# Substitutions at the interface of a nanobody against ComFB

The target is the competence protein ComFB from Gammaproteobacteria, and the binder is a nanobody, numbered sequentially along the chain shown.

Target sequence: MVLRDTFMFEYEPTFSTDDLLNVSEVIVLSEIERLRQENHPDLPQTDIGLQDVAAIALNNMPPKYICSPIDKASPGEELRKEMDDLRRYARRQILKAIKRVKAHPHD

Starting nanobody, the first template: QVQLQESGGGLVEAGGSLRLSCLGSGLFADLLEVGWFRQAPGKEREFVASIILRGGRTNYADSVKGRFTISRDNAKNTVYLQMSSLKPEDTAVYYCAGFTTRSEIVWGQGTQVTVSS

Here is the predicted structure of the unmutated complex.
Amino acid sequence: MVLRDTFMFEYEPTFSTDDLLNVSEVIVLSEIERLRQENHPDLPQTDIGLQDVAAIALNNMPPKYICSPIDKASPGEELRKEMDDLRRYARRQILKAIKRVKAHPHD
Amino acid sequence: QVQLQESGGGLVEAGGSLRLSCLGSGLFADLLEVGWFRQAPGKEREFVASIILRGGRTNYADSVKGRFTISRDNAKNTVYLQMSSLKPEDTAVYYCAGFTTRSEIVWGQGTQVTVSS
Repeated sequence: MVLRDTFMFEYEPTFSTDDLLNVSEVIVLSEIERLRQENHPDLPQTDIGLQDVAAIALNNMPPKYICSPIDKASPGEELRKEMDDLRRYARRQILKAIKRVKAHPHD
Repeated sequence: QVQLQESGGGLVEAGGSLRLSCLGSGLFADLLEVGWFRQAPGKEREFVASIILRGGRTNYADSVKGRFTISRDNAKNTVYLQMSSLKPEDTAVYYCAGFTTRSEIVWGQGTQVTVSS
């Protein structure tokens, strides 16, 4: 943490990005966690395998950035529909990533 | 589906400390942001603090800045509110709320905090 903060500070923007949230990233990670909780048989059980699945799926997602959603207290229907669409797409990308990771011999 | 359950409320003397917990069950990873709200008798529910779970960014109402700290422990699916230097005006039912990737807000059932003088 300390070494990272010291070096990374020189390359960070001068404005706050703390509220900037990529919803596509959270959706992919949430959907993978759901598959883990359901004991999906083809999902890798190692951190390396899970990271490979996540990376493949994330690289195929459109990004969707939003800022600090909870201070609104009343999310809009348009955002809900967009999140639903992103989740359906993420599910397909994750399944493709699982098959790719399973089919690629690495050892 | 994620469900939220608050705990840790009770009676405490002014100037004291109390730690509230918000335990998530089900798919905790579906939460984008978690916040604490409070409602005193006869008043509207008000924002207290929030944390964006991915990046850890926190926000606080002016009335609690410097006295309350929100934090998370992802391994335990829990968000905490550490309350210090409590005042009688902090007396309220405290609610945990989560904003999900389904663009919904999930509420807990609340926990009572009573600060005596």

Every structure and every effect on binding described here comes from computation, so the outcomes are reasonable estimates and not measurements.

## Glycine in place of Arg54, proline in place of Thr100

Put simply, glycine in place of Arg54 together with proline in place of Thr100 is predicted to make this binder stick to the target less tightly. In the template, Arg54 in CDR2 packs on the target's Glu25 and forms a salt bridge with it, while Thr100 in CDR3 only grazes Met83. The variant's modelled pose is too uncertain to read new contacts. Glycine has no side chain to offer the target, which may be part of the cost. The template stands.

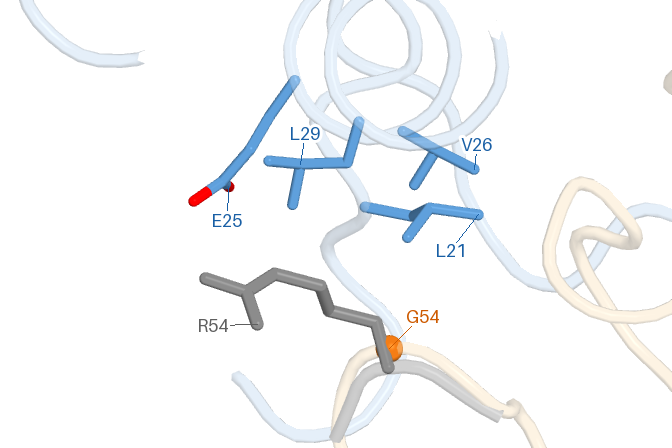
Glycine in place of Arg54, laid onto the earlier design's pose, near target residues Leu21, Glu25, Val26 and Leu29; the old side chain is gray, the new one orange and the target's residues blue. Throughout, dashed lines are the polar contacts of just the one model drawn; the text counts only contacts that most of the models share.

## Histidine in place of Leu27, glutamine in place of Thr101

Histidine in place of Leu27 and glutamine in place of Thr101 leave the binder, by prediction, a weaker binder. Leu27 in CDR1 packs on the target's Glu33 and Arg34. Thr101 in CDR3 packs on Val26 and Ile27, and its backbone hydrogen-bonds to Arg87. What replaces these contacts cannot be read reliably from the model. A likely difficulty is the long, polar glutamine beside two hydrophobic target residues. The template is unchanged.

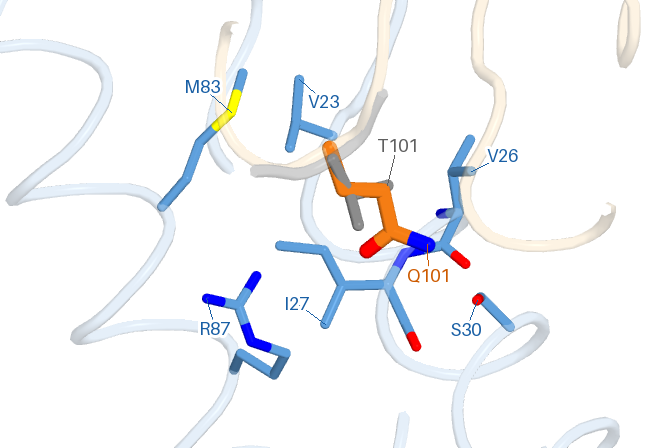
Glutamine in place of Thr101, laid onto the earlier design's pose, near target residues Val23, Val26, Ile27, Ser30, Met83 and Arg87.

## Isoleucine in place of Leu32, serine in place of Arg57, alanine in place of Ser103

The design with isoleucine in place of Leu32, serine in place of Arg57 and alanine in place of Ser103 should, by prediction, bind the target far more avidly than the template. In CDR1, Ile32 keeps the packing on the target's Leu21 and Val26. In CDR2, Arg57 gives up salt bridges with Asp18 and Asp19, and Ser57 hydrogen-bonds to the backbone of Asp18 and to Asp19 instead. In CDR3, Ser103 packs only on Arg80, whereas Ala103 also meets Leu79 and Met83. Nonpolar alanine probably suits those two neighbours better, though the three effects cannot be separated. All three substitutions pass into the template.

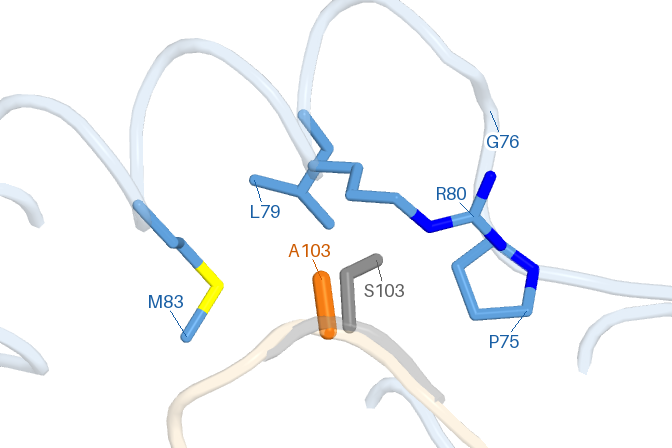
Alanine in place of Ser103, near target residues Pro75, Gly76, Leu79, Arg80 and Met83.

## Leucine in place of Ile52, lysine in place of Gly55, valine in place of Thr101, tyrosine in place of Arg102

Put simply, leucine in place of Ile52, lysine in place of Gly55, valine in place of Thr101 and tyrosine in place of Arg102 are together predicted to make this binder stick to the target much more tightly. In CDR2, Leu52 keeps its predecessor's contacts with the target's Asp19 and Leu21, while Lys55 adds hydrogen bonds to the backbone of Thr17 and Leu20 where glycine made no steady contact. In CDR3, Val101 packs on Ile27 and Arg87 and keeps the backbone hydrogen bond to Arg87. Arg102 sits close to the target's Arg34 and Arg87; Tyr102 still packs on Arg87 and hydrogen-bonds to Arg34. Relief of that like-charge repulsion plausibly contributes. The template now carries all four.

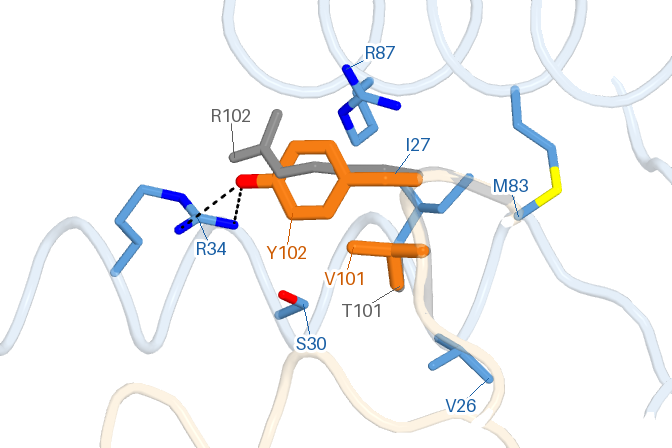
Valine in place of Thr101 and tyrosine in place of Arg102, near target residues Val26, Ile27, Ser30, Arg34, Met83 and Arg87.

## Asparagine in place of Ser50, valine in place of Tyr102

Asparagine in place of Ser50 and valine in place of Tyr102 leave the binder, by prediction, a far weaker binder. Asn50 in CDR2 gains a hydrogen bond to the target's Ser68, which serine hardly touches. Val102 still packs on Arg87 but loses the hydrogen bond to Arg34, and nearby Val101 loses its backbone hydrogen bond to Arg87. Valine has neither the ring nor the hydroxyl of tyrosine, which may outweigh the gain at position 50. Neither substitution is kept.

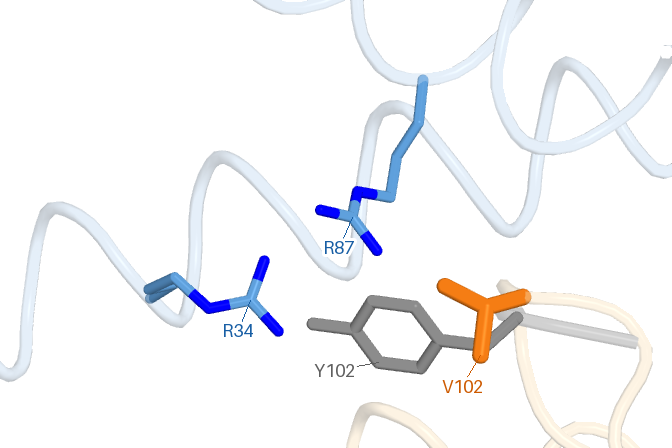
Valine in place of Tyr102, near target residues Arg34 and Arg87.

## Valine in place of Ile32, glutamine in place of Phe99, threonine in place of Ala103

The design with valine in place of Ile32, glutamine in place of Phe99 and threonine in place of Ala103 should, by prediction, bind the target far less avidly than the template. Ile32 packs on the target's Leu21 and Val26, Phe99 in CDR3 on Pro69, Pro75 and Met83, and Ala103 on Leu79, Arg80 and Met83. The variant's own contacts are not modelled reliably. Polar glutamine is probably a poor match for the hydrophobic surroundings of Phe99. The template stays as it was.

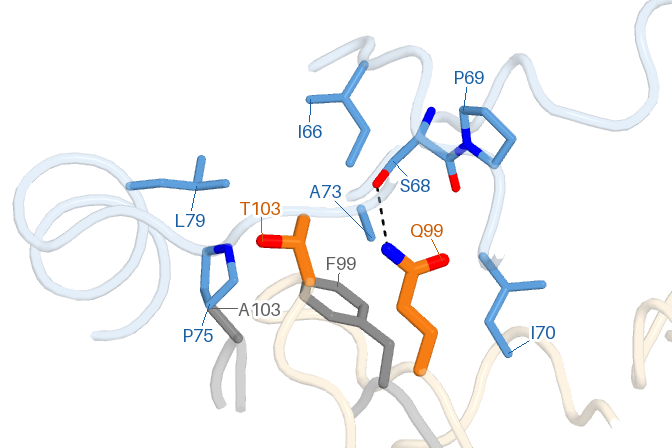
Glutamine in place of Phe99 and threonine in place of Ala103, near target residues Ile66, Ser68, Pro69, Ile70, Ala73, Pro75 and Leu79.

## Leucine in place of Arg54, asparagine in place of Thr100

Put simply, leucine in place of Arg54 together with asparagine in place of Thr100 is predicted to make this binder stick to the target more tightly. Arg54 packs on the target's Glu25 and Leu29 and pairs with the charge of Glu25. Leu54 gives up that salt bridge and packs on Val26 and Leu29. Asn100, like threonine, only grazes Met83. A hydrophobic side chain seems to suit Val26 and Leu29 well enough to repay the lost charge pair. Both substitutions join the template.

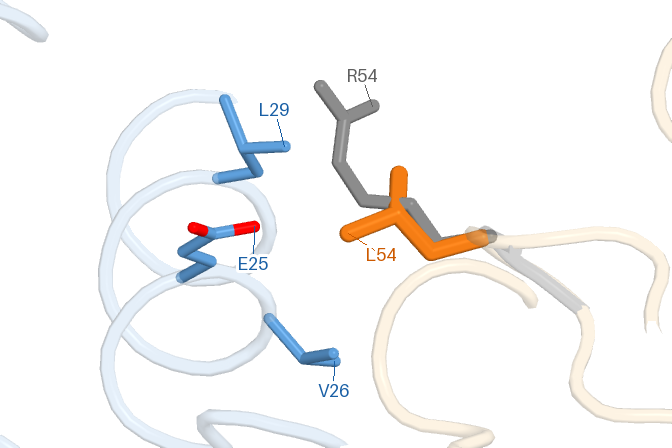
Leucine in place of Arg54, near target residues Glu25, Val26 and Leu29.

## Leucine in place of Ser50, tryptophan in place of Leu52, threonine in place of Ser57, phenylalanine in place of Ile105

Leucine in place of Ser50, tryptophan in place of Leu52, threonine in place of Ser57 and phenylalanine in place of Ile105 leave the binder, by prediction, a weaker binder. The contacts do not explain this. Trp52 keeps the target's Asp19 and Leu21 and adds Ile66, Cys67 and Ser68, Thr57 matches serine, and Phe105 in CDR3 extends from Pro75 to Pro69, Ile70 and Ser74. Only small losses appear elsewhere: Phe47 leaves Asp71 and Ala103 leaves Leu79. None of the four is carried forward.

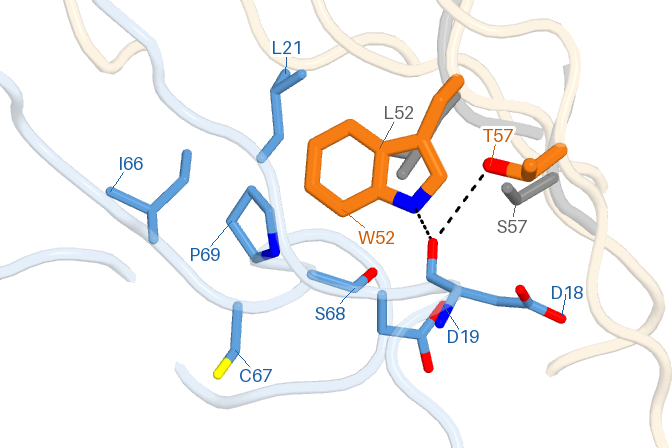
Tryptophan in place of Leu52 and threonine in place of Ser57, near target residues Asp18, Asp19, Leu21, Ile66, Cys67, Ser68 and Pro69.

## Glutamine in place of Leu52, isoleucine in place of Leu54, arginine in place of Gly98

The design with glutamine in place of Leu52, isoleucine in place of Leu54 and arginine in place of Gly98 should, by prediction, bind the target far less avidly than the template. Gln52 hydrogen-bonds to the backbone of the target's Asp18 and still packs on Leu21, but no longer on Asp19. Ile54 keeps Val26 and loses Leu29. Arg98 in CDR3 touches Ile70 as lightly as glycine does. The polar glutamine is perhaps a poorer partner for Leu21 than leucine. The template is retained.

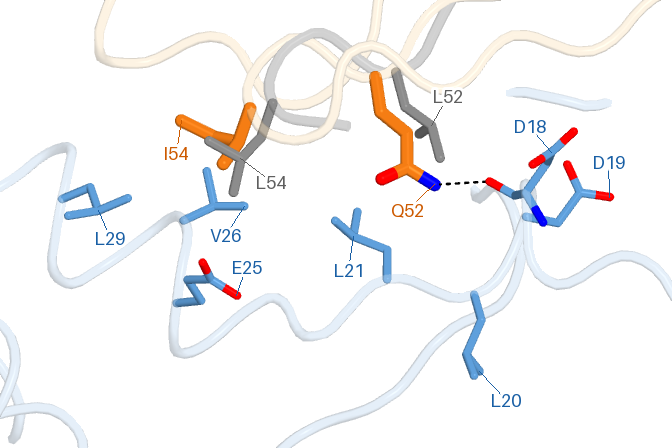
Glutamine in place of Leu52 and isoleucine in place of Leu54, near target residues Asp18, Asp19, Leu20, Leu21, Glu25, Val26 and Leu29.

## Arginine in place of Phe28, threonine in place of Glu33, proline in place of Leu53, tyrosine in place of Phe99

Put simply, arginine in place of Phe28, threonine in place of Glu33, proline in place of Leu53 and tyrosine in place of Phe99 are together predicted to make this binder stick to the target much less tightly. Glu33 in CDR1 hydrogen-bonds to the target's Ser68 and to the backbone of Ile70; Thr33 retains only packing on Ile70. Tyr99 gains Ile70 but loses Met83. Positions 28 and 53 make no steady contact before or after. Threonine is shorter than glutamate, which may explain the lost hydrogen bonds. The template does not change.

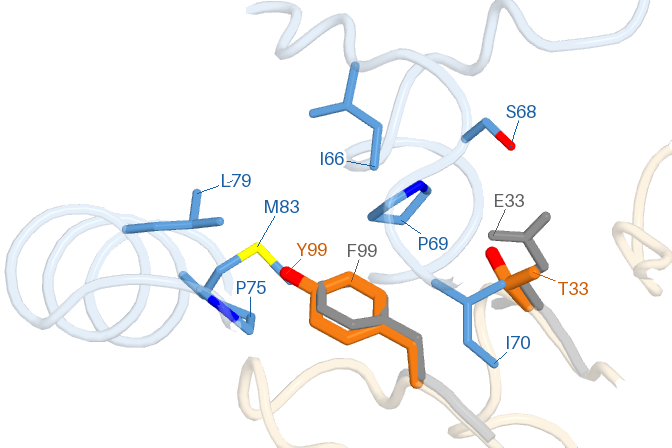
Tyrosine in place of Phe99 and threonine in place of Glu33, near target residues Ile66, Ser68, Pro69, Ile70, Pro75, Leu79 and Met83.

## Histidine in place of Leu52, valine in place of Leu54, aspartate in place of Tyr102, isoleucine in place of Ala103

Histidine in place of Leu52, valine in place of Leu54, aspartate in place of Tyr102 and isoleucine in place of Ala103 leave the binder, by prediction, a far weaker binder. The template's residues pack, in turn, on the target's Asp19 and Leu21, on Val26 and Leu29, on Arg87, and on Leu79 and Arg80. The new contacts are too uncertain to describe. Histidine, more polar than leucine, may suit Leu21 less well. All four are dropped.

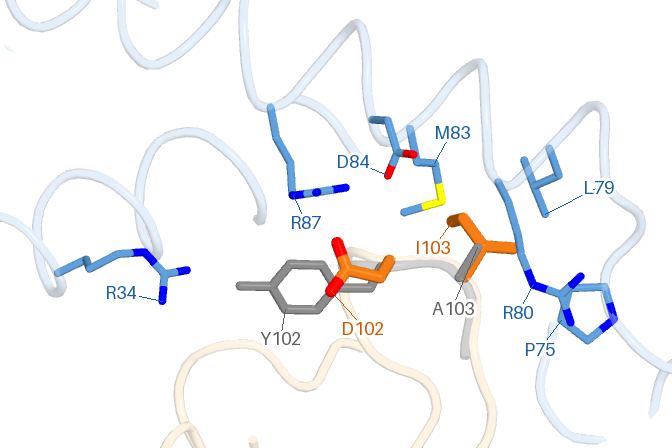
Isoleucine in place of Ala103 and aspartate in place of Tyr102, laid onto the earlier design's pose, near target residues Arg34, Pro75, Leu79, Arg80, Met83, Asp84 and Arg87.

## Aspartate in place of Glu33, tryptophan in place of Ser57, leucine in place of Gly98, histidine in place of Tyr102

The design with aspartate in place of Glu33, tryptophan in place of Ser57, leucine in place of Gly98 and histidine in place of Tyr102 should, by prediction, bind the target far less avidly than the template. Asp33 keeps only the packing on the target's Ile70. Trp57 packs on Asp18 without serine's hydrogen bond to its backbone, His102 still packs on Arg87, and Leu98 barely reaches Ile70. Aspartate has glutamate's charge on a shorter side chain, so reach may matter at position 33. The template holds.

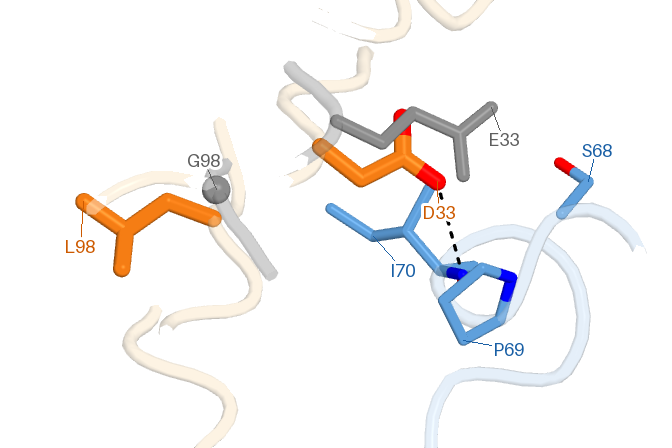
Aspartate in place of Glu33 and leucine in place of Gly98, near target residues Ser68, Pro69 and Ile70.

## Glutamate in place of Leu27, lysine in place of Leu52

Put simply, glutamate in place of Leu27 together with lysine in place of Leu52 is predicted to make this binder stick to the target much less tightly. Lys52 gains a salt bridge with the target's Asp19 and a hydrogen bond to the backbone of Asp18, but loses Leu21. Glu27 barely touches Arg34 and no longer packs on the target's Glu33, whose like charge may disfavour it. The binder's Glu33 also loses its hydrogen bond to Ser68. Both substitutions are set aside.

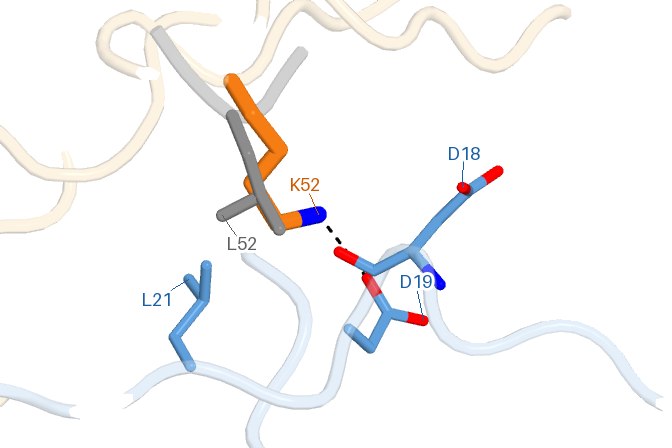
Lysine in place of Leu52, near target residues Asp18, Asp19 and Leu21.

## Valine in place of Ile32, aspartate in place of Val34, histidine in place of Phe99

Valine in place of Ile32, aspartate in place of Val34 and histidine in place of Phe99 leave the binder, by prediction, a far weaker binder. In the template, Ile32 packs on the target's Val23 and Val26, Val34 in CDR1 lightly touches Ile70, and Phe99 packs on Pro69, Pro75 and Met83. The model gives no dependable view of the replacements. A charged aspartate near hydrophobic Ile70 is a plausible problem. The template remains.

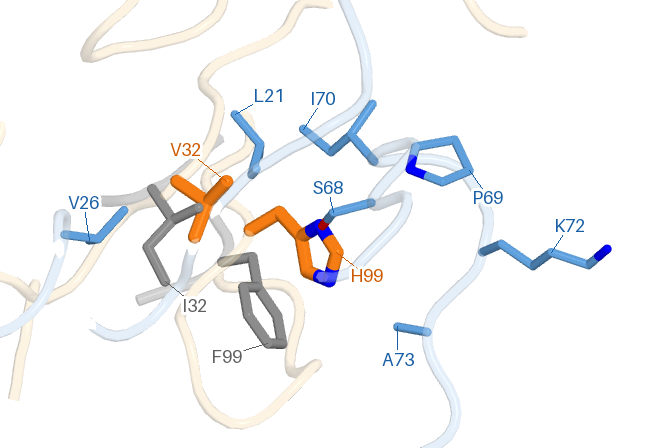
Histidine in place of Phe99 and valine in place of Ile32, near target residues Leu21, Val26, Ser68, Pro69, Ile70, Lys72 and Ala73.

## Asparagine in place of Lys55, threonine in place of Val101, alanine in place of Tyr102

The design with asparagine in place of Lys55, threonine in place of Val101 and alanine in place of Tyr102 should, by prediction, bind the target far less avidly than the template. Asn55 loses the hydrogen bonds to the backbone of Thr17 and Leu20. Thr101 still packs on Ile27 and regains a backbone hydrogen bond to Arg87, while Ala102 hardly touches that arginine. The smaller side chains at 55 and 102 probably reach too little of the target. None is adopted.

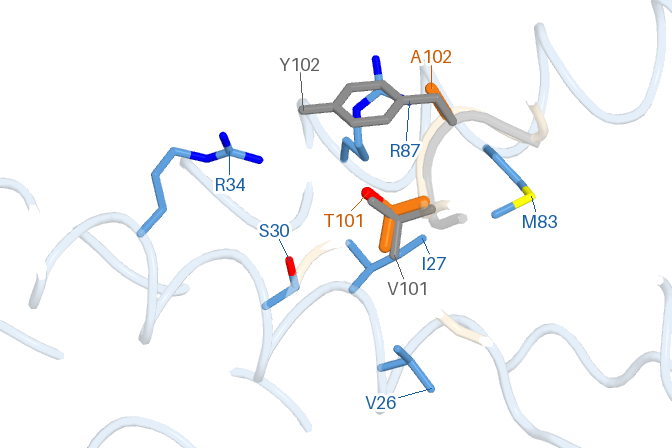
Threonine in place of Val101 and alanine in place of Tyr102, near target residues Val26, Ile27, Ser30, Arg34, Met83 and Arg87.

## Asparagine in place of Asp30, aspartate in place of Tyr102

Put simply, asparagine in place of Asp30 together with aspartate in place of Tyr102 is predicted to make this binder stick to the target much less tightly. Asp30 in CDR1 forms a salt bridge with the target's Arg34; Asn30 hydrogen-bonds to Ser30 instead. Asp102 replaces tyrosine's packing on Arg87 with a salt bridge. Neutral asparagine cannot pair with the charge of Arg34, which may account for some of the loss. Neither substitution enters the template.

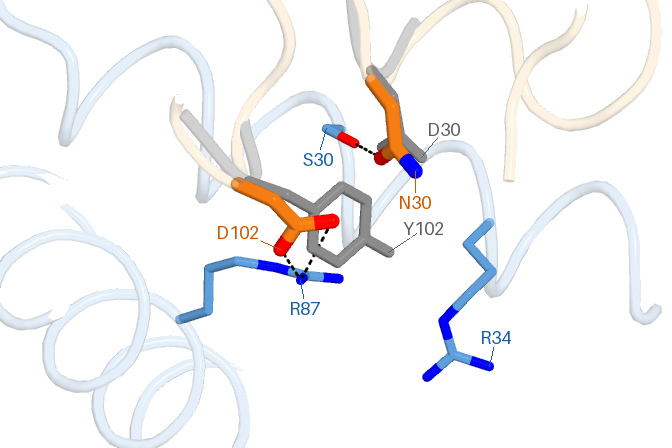
Aspartate in place of Tyr102 and asparagine in place of Asp30, near target residues Ser30, Arg34 and Arg87.

## The best design and what this target wants

The best design is the template that gained Leu54 and Asn100, and it is predicted to bind far more strongly than the starting nanobody. Its sequence is: QVQLQESGGGLVEAGGSLRLSCLGSGLFADLIEVGWFRQAPGKEREFVASILLLKGSTNYADSVKGRFTISRDNAKNTVYLQMSSLKPEDTAVYYCAGFNVYAEIVWGQGTQVTVSS

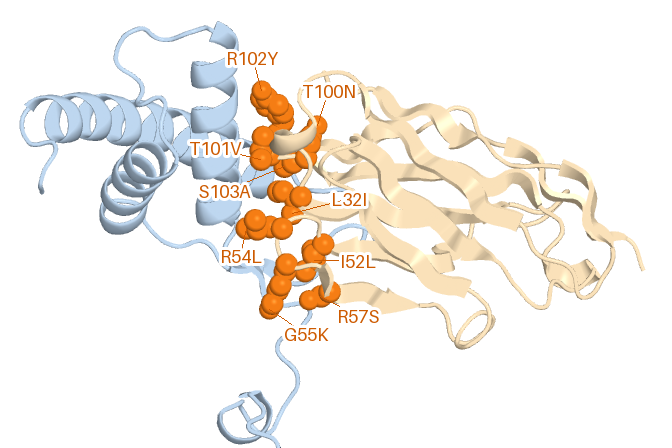
The whole complex of the final design, with the target pale blue, the binder pale orange and the side chains that differ from the start shown as orange spheres.

The substitutions were always made in company, so these lessons describe what the predictions favor, not proven effects of single residues.

In CDR2, they favor leucine at 52 and 54, against the target's Leu21 and its Val26 and Leu29. Polar replacements at 52 accompany weaker predictions even when they add hydrogen bonds or a salt bridge, and bulky tryptophan does not help either. Lysine at 55 and serine at 57 serve the polar edge around Thr17 and Asp18.

In CDR1, isoleucine at 32 suits the hydrophobic patch, and leucine at 27 appears preferable to histidine or glutamate. Glutamate at 33 seems to need its full length to reach Ser68 and Ile70, and aspartate at 30 offers a charge for Arg34.

In CDR3, phenylalanine at 99 fills the site lined by Pro69, Pro75 and Met83, where glutamine, histidine and even tyrosine appear in weaker designs. Valine at 101 and small alanine at 103 belong to the best design. Tyrosine at 102 suits Arg87; arginine there risks repulsion, and valine, alanine, histidine and aspartate all coincide with large predicted losses.

Above all, the predictions advise against putting polar groups on the hydrophobic patches, shortening the side chains that reach polar partners, or placing positive charge beside Arg34 and Arg87.